Reading an Antibody Interface on UPF0102 Protein DRP46_12710

The surface covered by this binder is a mixed one: one face of a helix, the edge of a neighboring strand, and several loops around them. Greasy side chains lie close to acidic ones, with a few basic residues near the rim. The target is UPF0102 protein DRP46_12710, from a candidate division Zixibacteria bacterium. The binder is an antibody Fv, with a heavy chain (HC) and a light chain (LC). All the structures and binding outcomes below come from computation; none has been measured.

Target sequence: MFKLPSKKPEDTRHKGRSYEQQAESYLISKGYTILERNWQASHKEIDLIAQKDDTITFVEVKGARSSKFGHPAEKVDRRKQMNLVAAAERYISENGLHGYDFQIDLITIFKGRLEHYPNAFECAD

Starting design, heavy then light chain: VH: EVQLLESGGGLVQPGGSLRLSCAASGFTFSNYAMSWVRQAPGKGLEWVSAISGRRGRPYYADSVKGRFTISRDNSKNTLYLQMNSLRAEDTAVYYCVKLPGRPRDGDPNSPHSWGRGTTVTVSS VL: QSVLTQPPSVSEAPGQRVTIACSGSSSIIDRLDVSWYQQLPGKAPTLLIYYDDKRPSGVSDRFSGSKSGTSASLAISGLQSEDEADYYCAALRFLSGALVFGGGTKVTVL

A model of the two together, with the target as the first chain:
């Protein structure tokens, strides 16, 4: 993974990385180890699962390309929060991760700017 | 051997305050989330509050939010519950509970441990 | 938090088997690990079963736990007078450390 490819300056029209790829690179740069990408079990989905020290972090990644829909952090509704908590609990149980510290983070990418909101969702069960 | 010893209970008037303590030993205190659970006379068990081991993040039952504050001092192996604006319905035995540890810390046979409890009575 | 439902009491003769149901939503019973506690009269609760069906060291194999769908069950075989107690099911919310308790079941040995 970390053999850096040389990009030649000739005409390569790269689309930007997906929002999840950008969030992953950011987390790695901050010392996180990525445990899962696009984790799915049946109908449950988590964009990224990462670990730093003794904390396992479940990450929701939200992006927007235009202001027509407002800032991505403003669009996270309660149903999505509840679904994310449920998915996280399933992952913890399936992988025997009892006793770690856990949190759910939001990473937004809006107009090319990445913002990281640690512990953005409370466990409201 | 895990030991949890609660103290600080007593008789208090409504609107008053008490601070409960739980002295912990027999495990690496900072590696474990801790909880307070209470039981009113003749009633069942009710979760009150929990606090994570490493970050010290507090969580509260709706019935106590804004009135109770959980905290811990990892250097003293002690868990606390500051109870303010006490009400008659807060009358209960309060138990200190060690929650399950991480897999690597080893918790082979007792993922939950409970203290003996301390009694809080809120009465005129 | 969701309520776990237990029968308020059960009774059986010595030597018999008794089972205690713990019913809840699939978001609790299916998703979370169930534990069971025994509370003898005048005493603090003690752990009988964790992770649905595991016994801690020192707990008799007369106690067994199981889980299926939206229900968990504690069974006590070879019922003895010292088993007279209140029994609680519980589930642990992993992210908050909240314990969701059932209402408790009083076991009486006839």
């Amino acid at each position: 993974m970390f053999k850096l490819p040389s990009k030649k300056p000739e005409d390569t029209r790269h689309k930007g990385r997906s929002y999840e790829q950008q969030a992953e690179s950011y987390l790695i740069s901050k010392g996180y180890t990525i445990l899962e990408r696009n984790w799915q079990a049946s109908h449950k989905e988590i964009d990224l699962i990462a670990q730093k020290d003794d904390t396992i972090t479940f990450v929701e990644v939200k992006g927007a390309r235009s202001s027509k829909f407002g800032h991505p952090a403003e669009k996270v509704d309660r149903r999505k929060q509840m679904n994310l908590v449920a998915a996280a609990e399933r992952y913890i149980s399936e992988n025997g991760l009892h006793g770690y510290d856990f949190q759910i983070d939001l990473i937004t990418i809006f107009k090319g700017r990445l913002e990281h909101y640690p512990n953005a969702f409370e466990c409201a069960d | 051997e895990v030991q949890l010893l609660e103290s600080g209970g007593g008789l208090v008037q409504p609107g008053g305050s008490l601070r409960l303590s739980c002295a912990a030993s027999g495990f690496t205190f900072s590696n474990y989330a801790m909880s307070w659970v209470r039981q009113a006379p003749g009633k069942g068990l009710e979760w009150v509050s929990a606090i994570s081991g490493r970050r010290g993040r507090p969580y509260y039952a709706d019935s106590v939010k804004g009135r109770f504050t959980i905290s811990r001092d990892n250097s003293k192996n002690t868990l606390y519950l500051q109870m303010n604006s006490l009400r008659a319905e807060d009358t209960a035995v309060y138990y200190c509970v060690k929650l399950p540890g991480r897999p690597r810390d080893g918790d082979p046979n007792s993922p939950h441990s409970w203290g003996r409890g301390t009694t809080v009575t809120v009465s005129s | 938090q969701s309520v776990l439902t237990q029968p308020p009491s059960v009774s059986e003769a010595p030597g018999q088997r008794v089972t205690i149901a713990c019913s809840g939503s699939s978001s609790i019973i299916d998703r979370l690990d169930v534990s069971w506690y025994q509370q003898l009269p005048g005493k603090a609760p003690t752990l009988l079963i964790y992770y649905d069906d595991k016994r801690p060291s020192g707990v008799s194999d007369r106690f067994s736990g199981s889980k299926s769908g939206t229900s968990a069950s504690l069974a006590i075989s070879g019922l003895q007078s010292e088993d007279e107690a209140d029994y609680y099911c519980a589930a642990l919310r992993f992210l908050s450390g909240a314990l969701v308790f059932g209402g408790g079941t009083k076991v009486t040995v006839l």

Residues are numbered sequentially along each chain as shown, not by an antibody scheme. On the target, the helix contributes Val85 to Ser93, the strand Asp101 to Ile104, and the loops Asp54, His98 to Tyr100, Asn119, Cys123 and Ala124. Each step below starts from the best design so far, which at first is the starting design.

Does combining HC Pro100Phe and HC Arg102Ser, both in CDR-H3, with LC Tyr51His in CDR-L2 impair binding of this binder to the target?

Yes, predicted binding is impaired, and the starting design stands. There, HC Arg102 forms a salt bridge with target Asp54 and rests on Gly99 and Tyr100, LC Tyr51 lies against His98, and HC Pro100 only brushes Gly99. The variant's placement on the target is too uncertain for its new contacts to be read. Serine is short and uncharged, so it probably replaces neither the reach nor the charge of arginine, but the three changes can't be separated.

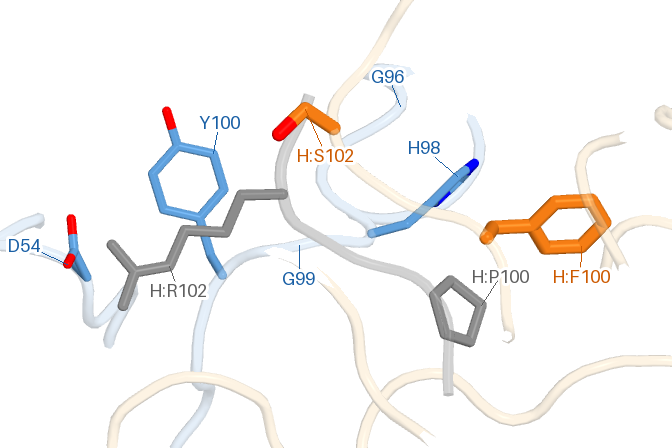
HC Arg102Ser and HC Pro100Phe near target Asp54, His98, Gly99 and Tyr100, with the old side chains gray, the new ones orange and the target's residues blue. Throughout, dashed lines are the polar contacts of just the one model drawn; the text follows the consensus of the predictions, so the two can differ.

Would it be possible for you to tell me how binding shifts, if at all, with the HC Gly101Trp variant, a change in CDR-H3?

It shifts sharply downward, by prediction, and the change is dropped. HC Gly101 makes only slight contact with target His98 and Gly99, and the model finds no reliable placement once tryptophan is there. This is a single change, so the loss belongs to it. The likely reason is size: glycine has no side chain, and tryptophan has the largest of all.

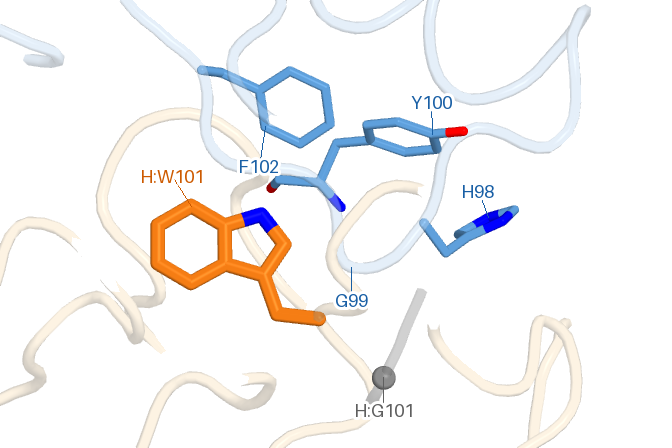
HC Gly101Trp near target His98, Gly99, Tyr100 and Phe102, with the variant laid onto the earlier design's pose.

Would LC Phe94Gln, LC Leu95Glu and LC Ser96Phe, three neighbors in CDR-L3, leave the binder binding the target any differently from the best design so far?

Yes, far more weakly, according to the prediction, so the starting design is kept. LC Phe94 packs against target Glu89, Ile92, Ser93 and His98. LC Leu95 sits among Ala88, Glu89, Phe102, Ile104 and Cys123, and LC Ser96 touches Cys123. The variant's own contacts can't be trusted. Glutamate at LC 95 would put a negative charge among greasy residues and beside the acidic Glu89, a plausible source of trouble, though the step doesn't isolate it.

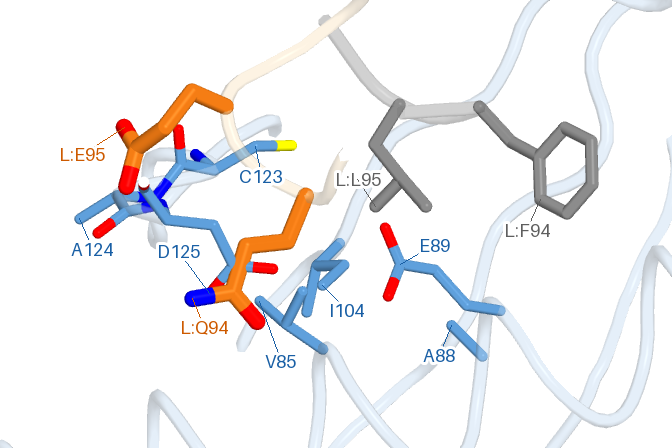
LC Leu95Glu and LC Phe94Gln near target Ala88, Glu89, Ile104 and Cys123, with the variant laid onto the earlier design's pose.

State how HC Arg57Glu in CDR-H2, HC Gly101Trp in CDR-H3 and LC Asp30Leu in CDR-L1 together alter the interaction between the binder and the target.

The interaction is predicted to be greatly diminished, and none of the three is carried forward. HC Arg57 hydrogen-bonds to target Asn119 and packs on it, while LC Asp30 grazes Arg90. No dependable arrangement emerges for the variant. HC Gly101Trp was just as damaging alone, so its bulk may account for most of this loss; what the other two changes add remains unknown.

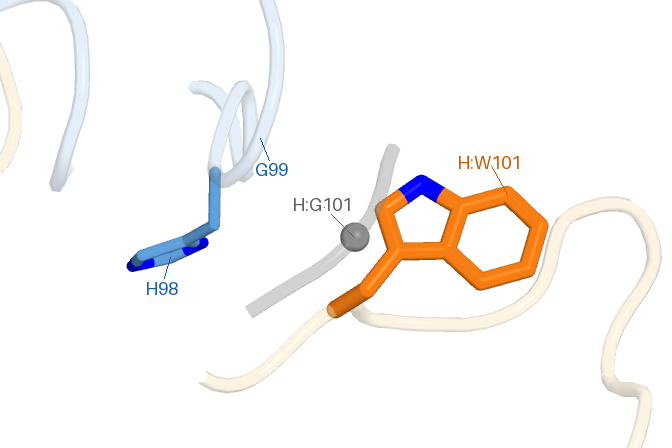
HC Gly101Trp near target His98 and Gly99, with the variant laid onto the earlier design's pose.

Classify the variant carrying HC Arg102Phe in CDR-H3, LC Asp30Asn in CDR-L1 and LC Leu95Val in CDR-L3 as affinity-enhancing, affinity-reducing, or neutral toward the target.

Affinity-reducing, and strongly so, in the model's estimate; the starting design remains the reference. Two of its larger contacts are altered at once: the salt bridge from HC Arg102 to target Asp54, and the greasy patch where LC Leu95 meets Ala88, Phe102, Ile104 and Cys123. LC Asp30 contributes only a light touch on Arg90. The new pose is too uncertain to interpret. Valine is smaller than leucine and may fill the greasy patch less well, but the loss can't be assigned to one change.

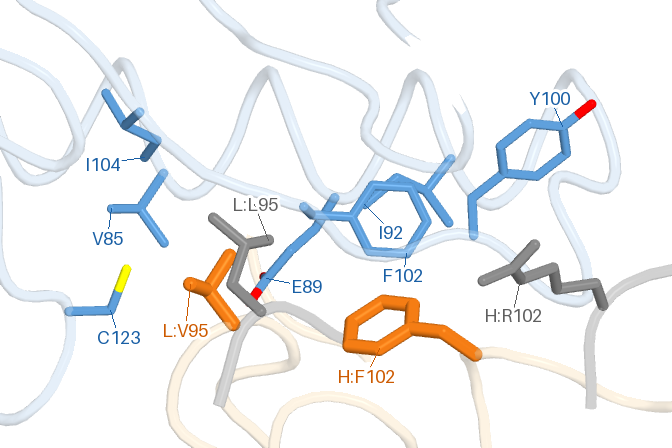
LC Leu95Val and HC Arg102Phe near target Glu89, Tyr100, Phe102, Ile104 and Cys123.

Does LC Asp33Glu, in CDR-L1, impair binding of this binder to the target?

No; predicted binding is left about where it was, and the original aspartate is kept. LC Asp33 hydrogen-bonds to target His98, and glutamate has no lasting contact with the target. Elsewhere, LC Arg93 loses its salt bridge with Glu89, while the backbone of LC Leu95 gains a hydrogen bond to that same residue. These gains and losses perhaps offset each other.

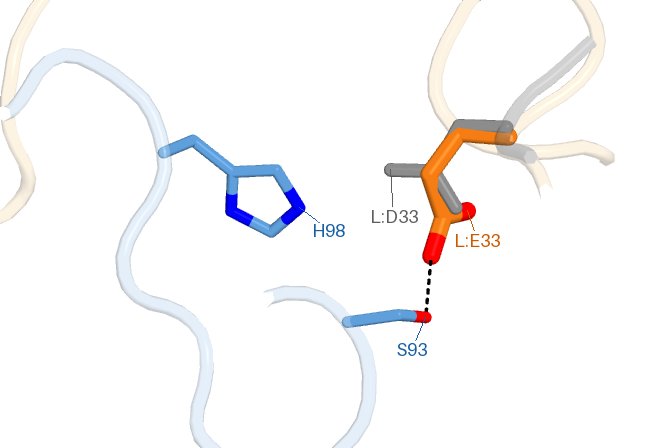
LC Asp33Glu near target Ser93 and His98.

Would it be possible for you to tell me how binding shifts, if at all, with the HC Arg54Leu variant, a change in CDR-H2?

It shifts a long way downward in the prediction, and the arginine stays. HC Arg54 only lightly touches target Asp54 and Asp101, so the contacts alone wouldn't suggest so large an effect, and the variant's pose is unclear. Still, both neighbors are acidic. Leucine removes a positive charge that probably suits them, and here no other change shares the blame.

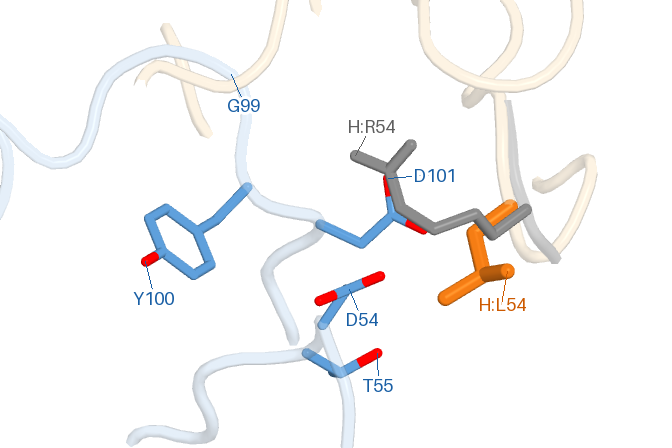
HC Arg54Leu near target Asp54, Gly99, Tyr100 and Asp101.

Would HC Tyr32Phe in CDR-H1, HC Arg55Gly in CDR-H2 and LC Phe94Tyr in CDR-L3 leave the binder binding the target any differently from the best design so far?

Yes, more strongly, the model predicts, and all three changes are carried forward. HC residue 32 has no steady contact with the target before or after. HC Arg55 gives up a hydrogen bond to target Thr55, and as glycine it makes one to Asp101 through its backbone, as does HC Gly53. LC Tyr94 keeps its packing on Ile92 and His98, adds Phe102, and gains a backbone hydrogen bond to Glu89, as does LC Leu95. LC Arg93 loses its salt bridge with Glu89. The added hydrogen bonds may outweigh that loss, but the three changes share the credit.

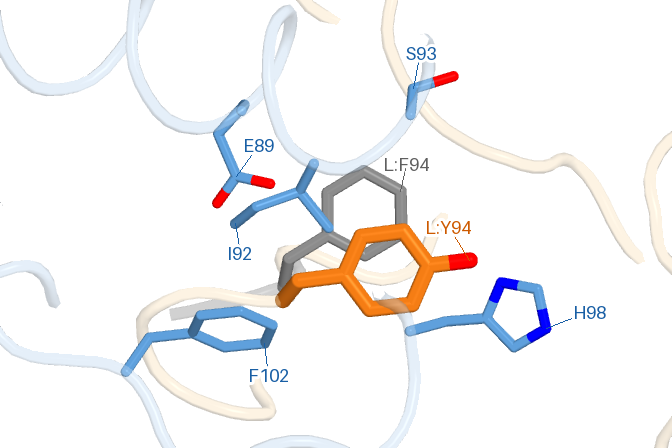
LC Phe94Tyr near target Glu89, Ile92, Ser93, His98 and Phe102.

State how HC Gly53Phe in CDR-H2, LC Leu32Met in CDR-L1 and LC Leu95Tyr in CDR-L3 together alter the interaction between the binder and the target.

The interaction is greatly diminished in the prediction, so the three are set aside. LC Leu95 now reaches target Phe58, Val85 and Ala88 as well as Glu89, Ile92, Phe102 and Cys123. Tyrosine loses the first three and the backbone hydrogen bond to Glu89, though it gains Gln103 and Ile104. HC Phe53 exchanges a backbone bond with Asp101 for one with Gly99 and packs on Gly99 and Tyr100, while LC Met32 barely meets Glu89. Tyrosine is bulkier and more polar than leucine, which may suit this greasy patch poorly; the step can't confirm it.

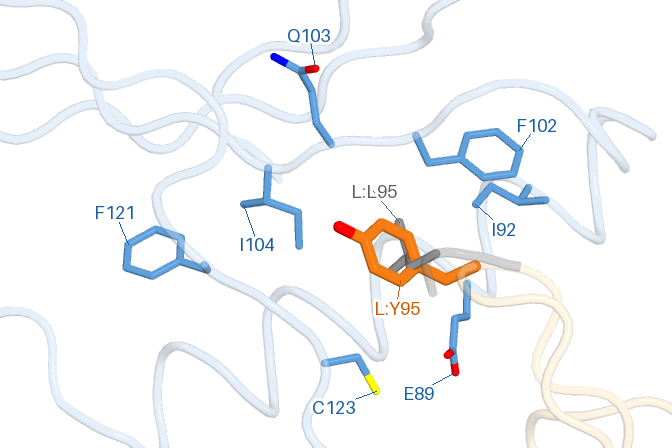
LC Leu95Tyr near target Glu89, Ile92, Phe102, Gln103, Ile104 and Cys123.

Classify the HC His112Pro variant, changed in CDR-H3, as affinity-enhancing, affinity-reducing, or neutral toward the target.

Neutral, or close to it, by prediction, and the histidine is retained. Neither residue has a steady contact with the target, which fits a small effect. Some contacts do appear elsewhere: the backbone of HC Arg102 bonds with that of target His98, HC Pro103 packs on Gly96, and LC Arg93 forms a salt bridge with Asp125. They bring no clear predicted gain, and the contacts don't say why.

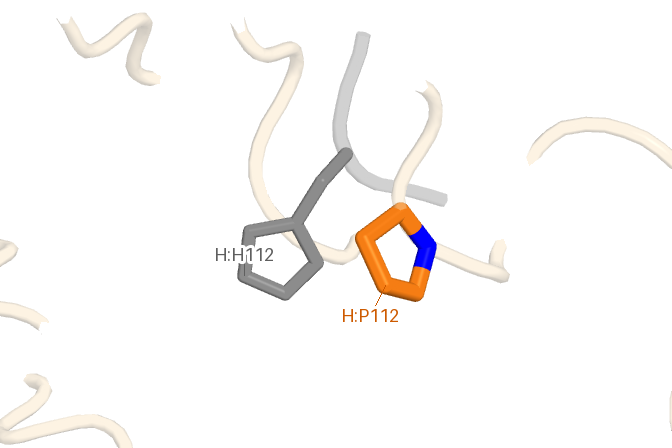
HC His112Pro, with no target residue close enough to be drawn.

Does combining HC Arg57Gly in CDR-H2 with LC Arg93Lys and LC Ser96Asp in CDR-L3 impair binding of this binder to the target?

Yes, predicted binding is badly impaired, and the best design so far is unchanged. In that design HC Arg57 packs on target Asn119, LC Arg93 packs on Asp125, and LC Ser96 lightly touches Cys123 and Ala124. The variant can't be positioned with confidence. Glycine has no side chain to cover Asn119, which may contribute, but nothing here separates that from the two light-chain changes.

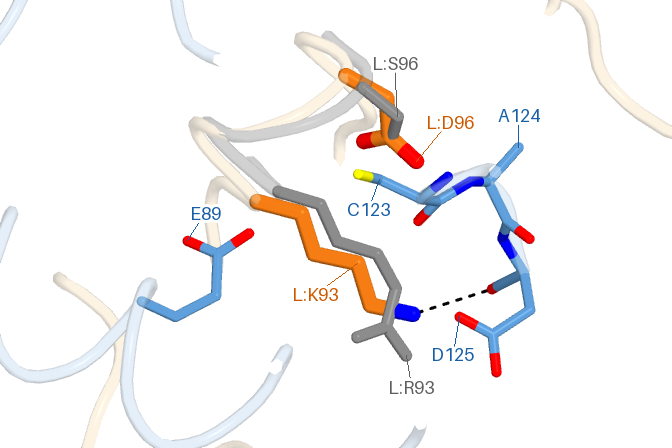
LC Arg93Lys and LC Ser96Asp near target Glu89, Cys123, Ala124 and Asp125.

Would it be possible for you to tell me how binding shifts, if at all, when HC Gly101Glu in CDR-H3 is paired with LC Asp33Glu in CDR-L1?

It shifts downward, the model predicts, and neither change is kept. HC Glu101 packs on target Gly99, but the neighboring HC Arg102 loses its salt bridge with Asp54 and its packing on Gly99 and Tyr100. LC Glu33 gives up only a faint touch on Ser93. New contacts arise too, including a salt bridge from HC Lys65 to Glu122, without rescuing the prediction. An extra negative charge close to acidic Asp54 may be unwelcome. LC Asp33Glu made little difference alone in the starting design, so HC Gly101Glu is the likelier cause, though this isn't proven.

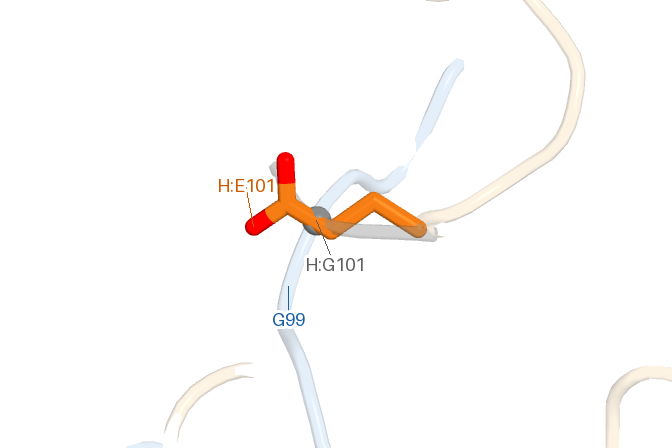
HC Gly101Glu near target Gly99.

Would LC Arg31His, in CDR-L1, leave the binder binding the target any differently from the best design so far?

Yes, more strongly, by prediction, and histidine joins the best design so far. LC Arg31 packs on target Lys44, placing two positive charges close together. Histidine still packs on Lys44 but usually carries much less positive charge, so reduced repulsion is a reasonable explanation. As the only change in the step, it earns the predicted gain itself.

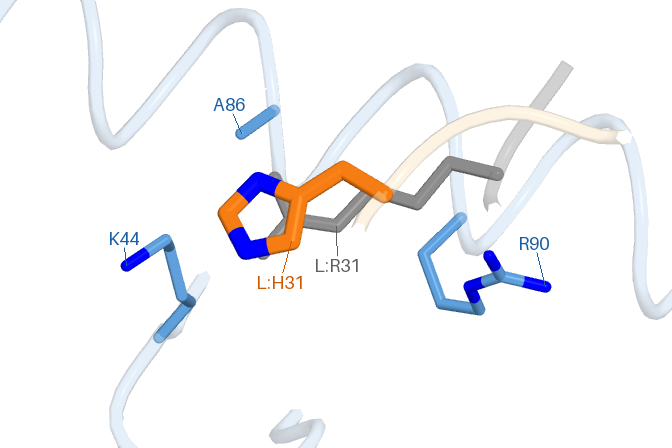
LC Arg31His near target Lys44, Ala86 and Arg90.

State how HC Ser52Ala and HC Gly55Asn in CDR-H2, with LC Leu95Ile in CDR-L3, alter the interaction between the binder and the target.

They leave it essentially unaltered in the prediction, so the existing residues stay. HC Ala52 touches target Asp101 less than serine does, while HC Asn55 packs on Asp101 and adds a backbone hydrogen bond to it. LC Ile95 keeps its backbone bond to Glu89 and its packing on Ile92 and Phe102. It gains Ile104 but loses Phe58, Val85, Ala88 and Cys123. Isoleucine is as greasy as leucine and of the same size, which may be why the swap is tolerated in this company.

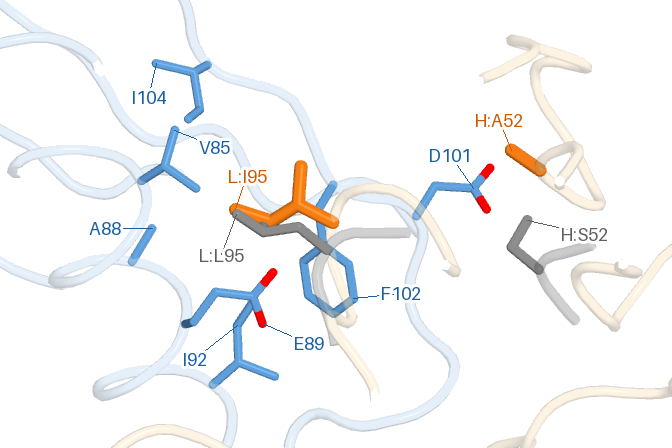
LC Leu95Ile and HC Ser52Ala near target Val85, Ala88, Glu89, Ile92, Asp101, Phe102 and Ile104.

Classify the variant with HC Pro100Leu in CDR-H3 and LC Tyr94Phe in CDR-L3 as affinity-enhancing, affinity-reducing, or neutral toward the target.

Affinity-reducing, in the model's judgment, and both changes are left out. HC Pro100 packs on target His98, whereas leucine has no steady contact. LC Tyr94 packs on Ile92 and His98 and also hydrogen-bonds to His98. Phenylalanine keeps the backbone bond to Glu89 and the packing on Ile92, but loses His98 altogether. It has no hydroxyl group to replace the lost hydrogen bond, a likely part of the cost, though the proline change may share it.

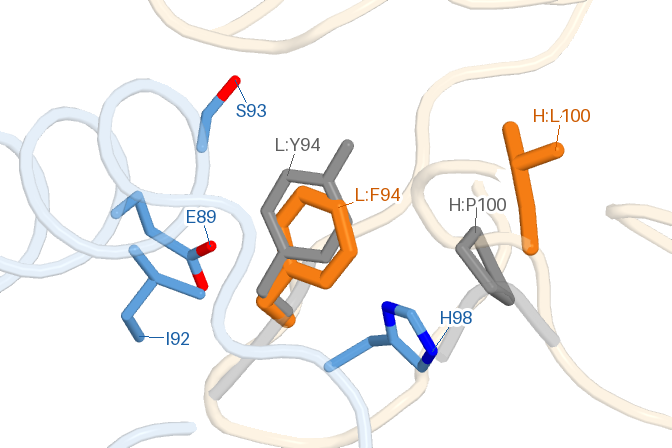
LC Tyr94Phe and HC Pro100Leu near target Glu89, Ile92, Ser93 and His98.

Does combining HC Pro111Ile in CDR-H3 with LC Ser96Thr in CDR-L3 impair binding of this binder to the target?

No, it improves predicted binding, and both changes are adopted. HC residue 111 has no steady contact with the target in either form. LC Ser96 packs on target Ala124, and threonine covers Cys123 as well, while HC Tyr59 also comes to pack on Cys123. LC Arg93 loses its contacts with Asp125. Threonine's slightly larger side chain may explain the added coverage, but the gain belongs to the pair.

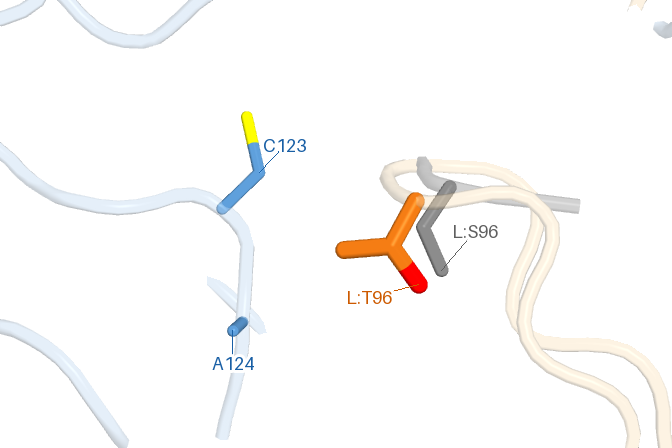
LC Ser96Thr near target Cys123 and Ala124.

Would it be possible for you to tell me how binding shifts, if at all, with HC Gly101Gln and HC Arg102Met, side by side in CDR-H3?

It doesn't shift appreciably in the prediction, and glycine and arginine stay. HC Met102 loses the salt bridge with target Asp54 and the packing on Gly99 and Tyr100, leaving slight contact with Gly96 and His98. HC Gln101 lightly touches Gly96 through Gly99. The contacts don't explain why so visible a loss costs so little, so that salt bridge may matter less than it appears to.

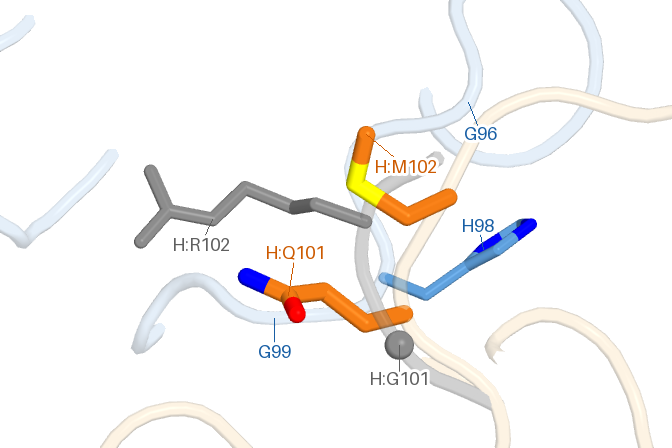
HC Arg102Met and HC Gly101Gln near target Gly96, His98 and Gly99, with the old binder laid onto the new pose.

The overall best is therefore the design carrying HC Tyr32Phe, HC Arg55Gly, HC Pro111Ile, LC Arg31His, LC Phe94Tyr and LC Ser96Thr. It is predicted to bind far better than the starting design, with a confidently modelled interface.

Final design, heavy then light chain: VH: EVQLLESGGGLVQPGGSLRLSCAASGFTFSNFAMSWVRQAPGKGLEWVSAISGRGGRPYYADSVKGRFTISRDNSKNTLYLQMNSLRAEDTAVYYCVKLPGRPRDGDPNSIHSWGRGTTVTVSS VL: QSVLTQPPSVSEAPGQRVTIACSGSSSIIDHLDVSWYQQLPGKAPTLLIYYDDKRPSGVSDRFSGSKSGTSASLAISGLQSEDEADYYCAALRYLTGALVFGGGTKVTVL

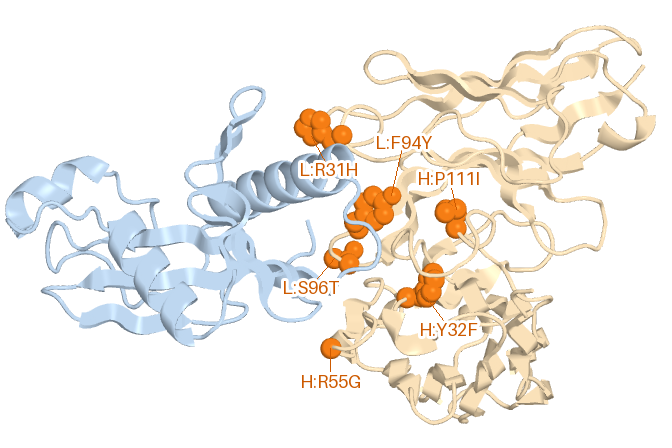
The whole final complex, with the target pale blue, the binder pale orange, and the side chains that differ from the start as orange spheres.

What, then, does this target want from a binder? At its greasy patch, the predictions favor a medium-sized, purely greasy side chain at LC 95. Leucine serves, and isoleucine is tolerated in combination, while glutamate, valine and tyrosine all appear in variants that fare far worse, though never alone. Next to it, LC 94 seems to want an aromatic residue that can also hydrogen-bond to His98. Tyrosine fits both the gain when it arrives and the loss when it leaves, each time in company. LC 96 seems best kept small: threonine is part of a gain, phenylalanine and aspartate of large losses.

Along the acidic side, near Asp54 and Asp101, the predictions favor arginine at HC 54, where leucine alone is very costly. Arginine at HC 57 also looks worth keeping, since glutamate and glycine there both occur in poor combinations. HC 102 is less settled: serine and phenylalanine accompany losses, yet methionine accompanies no clear change. At HC 101, tryptophan is the clearest thing to avoid, and glutamate is doubtful. Proline at HC 100 is the safer choice, as both larger replacements belong to weaker variants. Close to the basic Lys44, histidine at LC 31 is favored over arginine, the best-isolated gain of all. In short, the predictions favor greasy side chains in the greasy patch, positive charge beside the acids, less of it beside the lysine, and no bulk where glycine sits close to the target.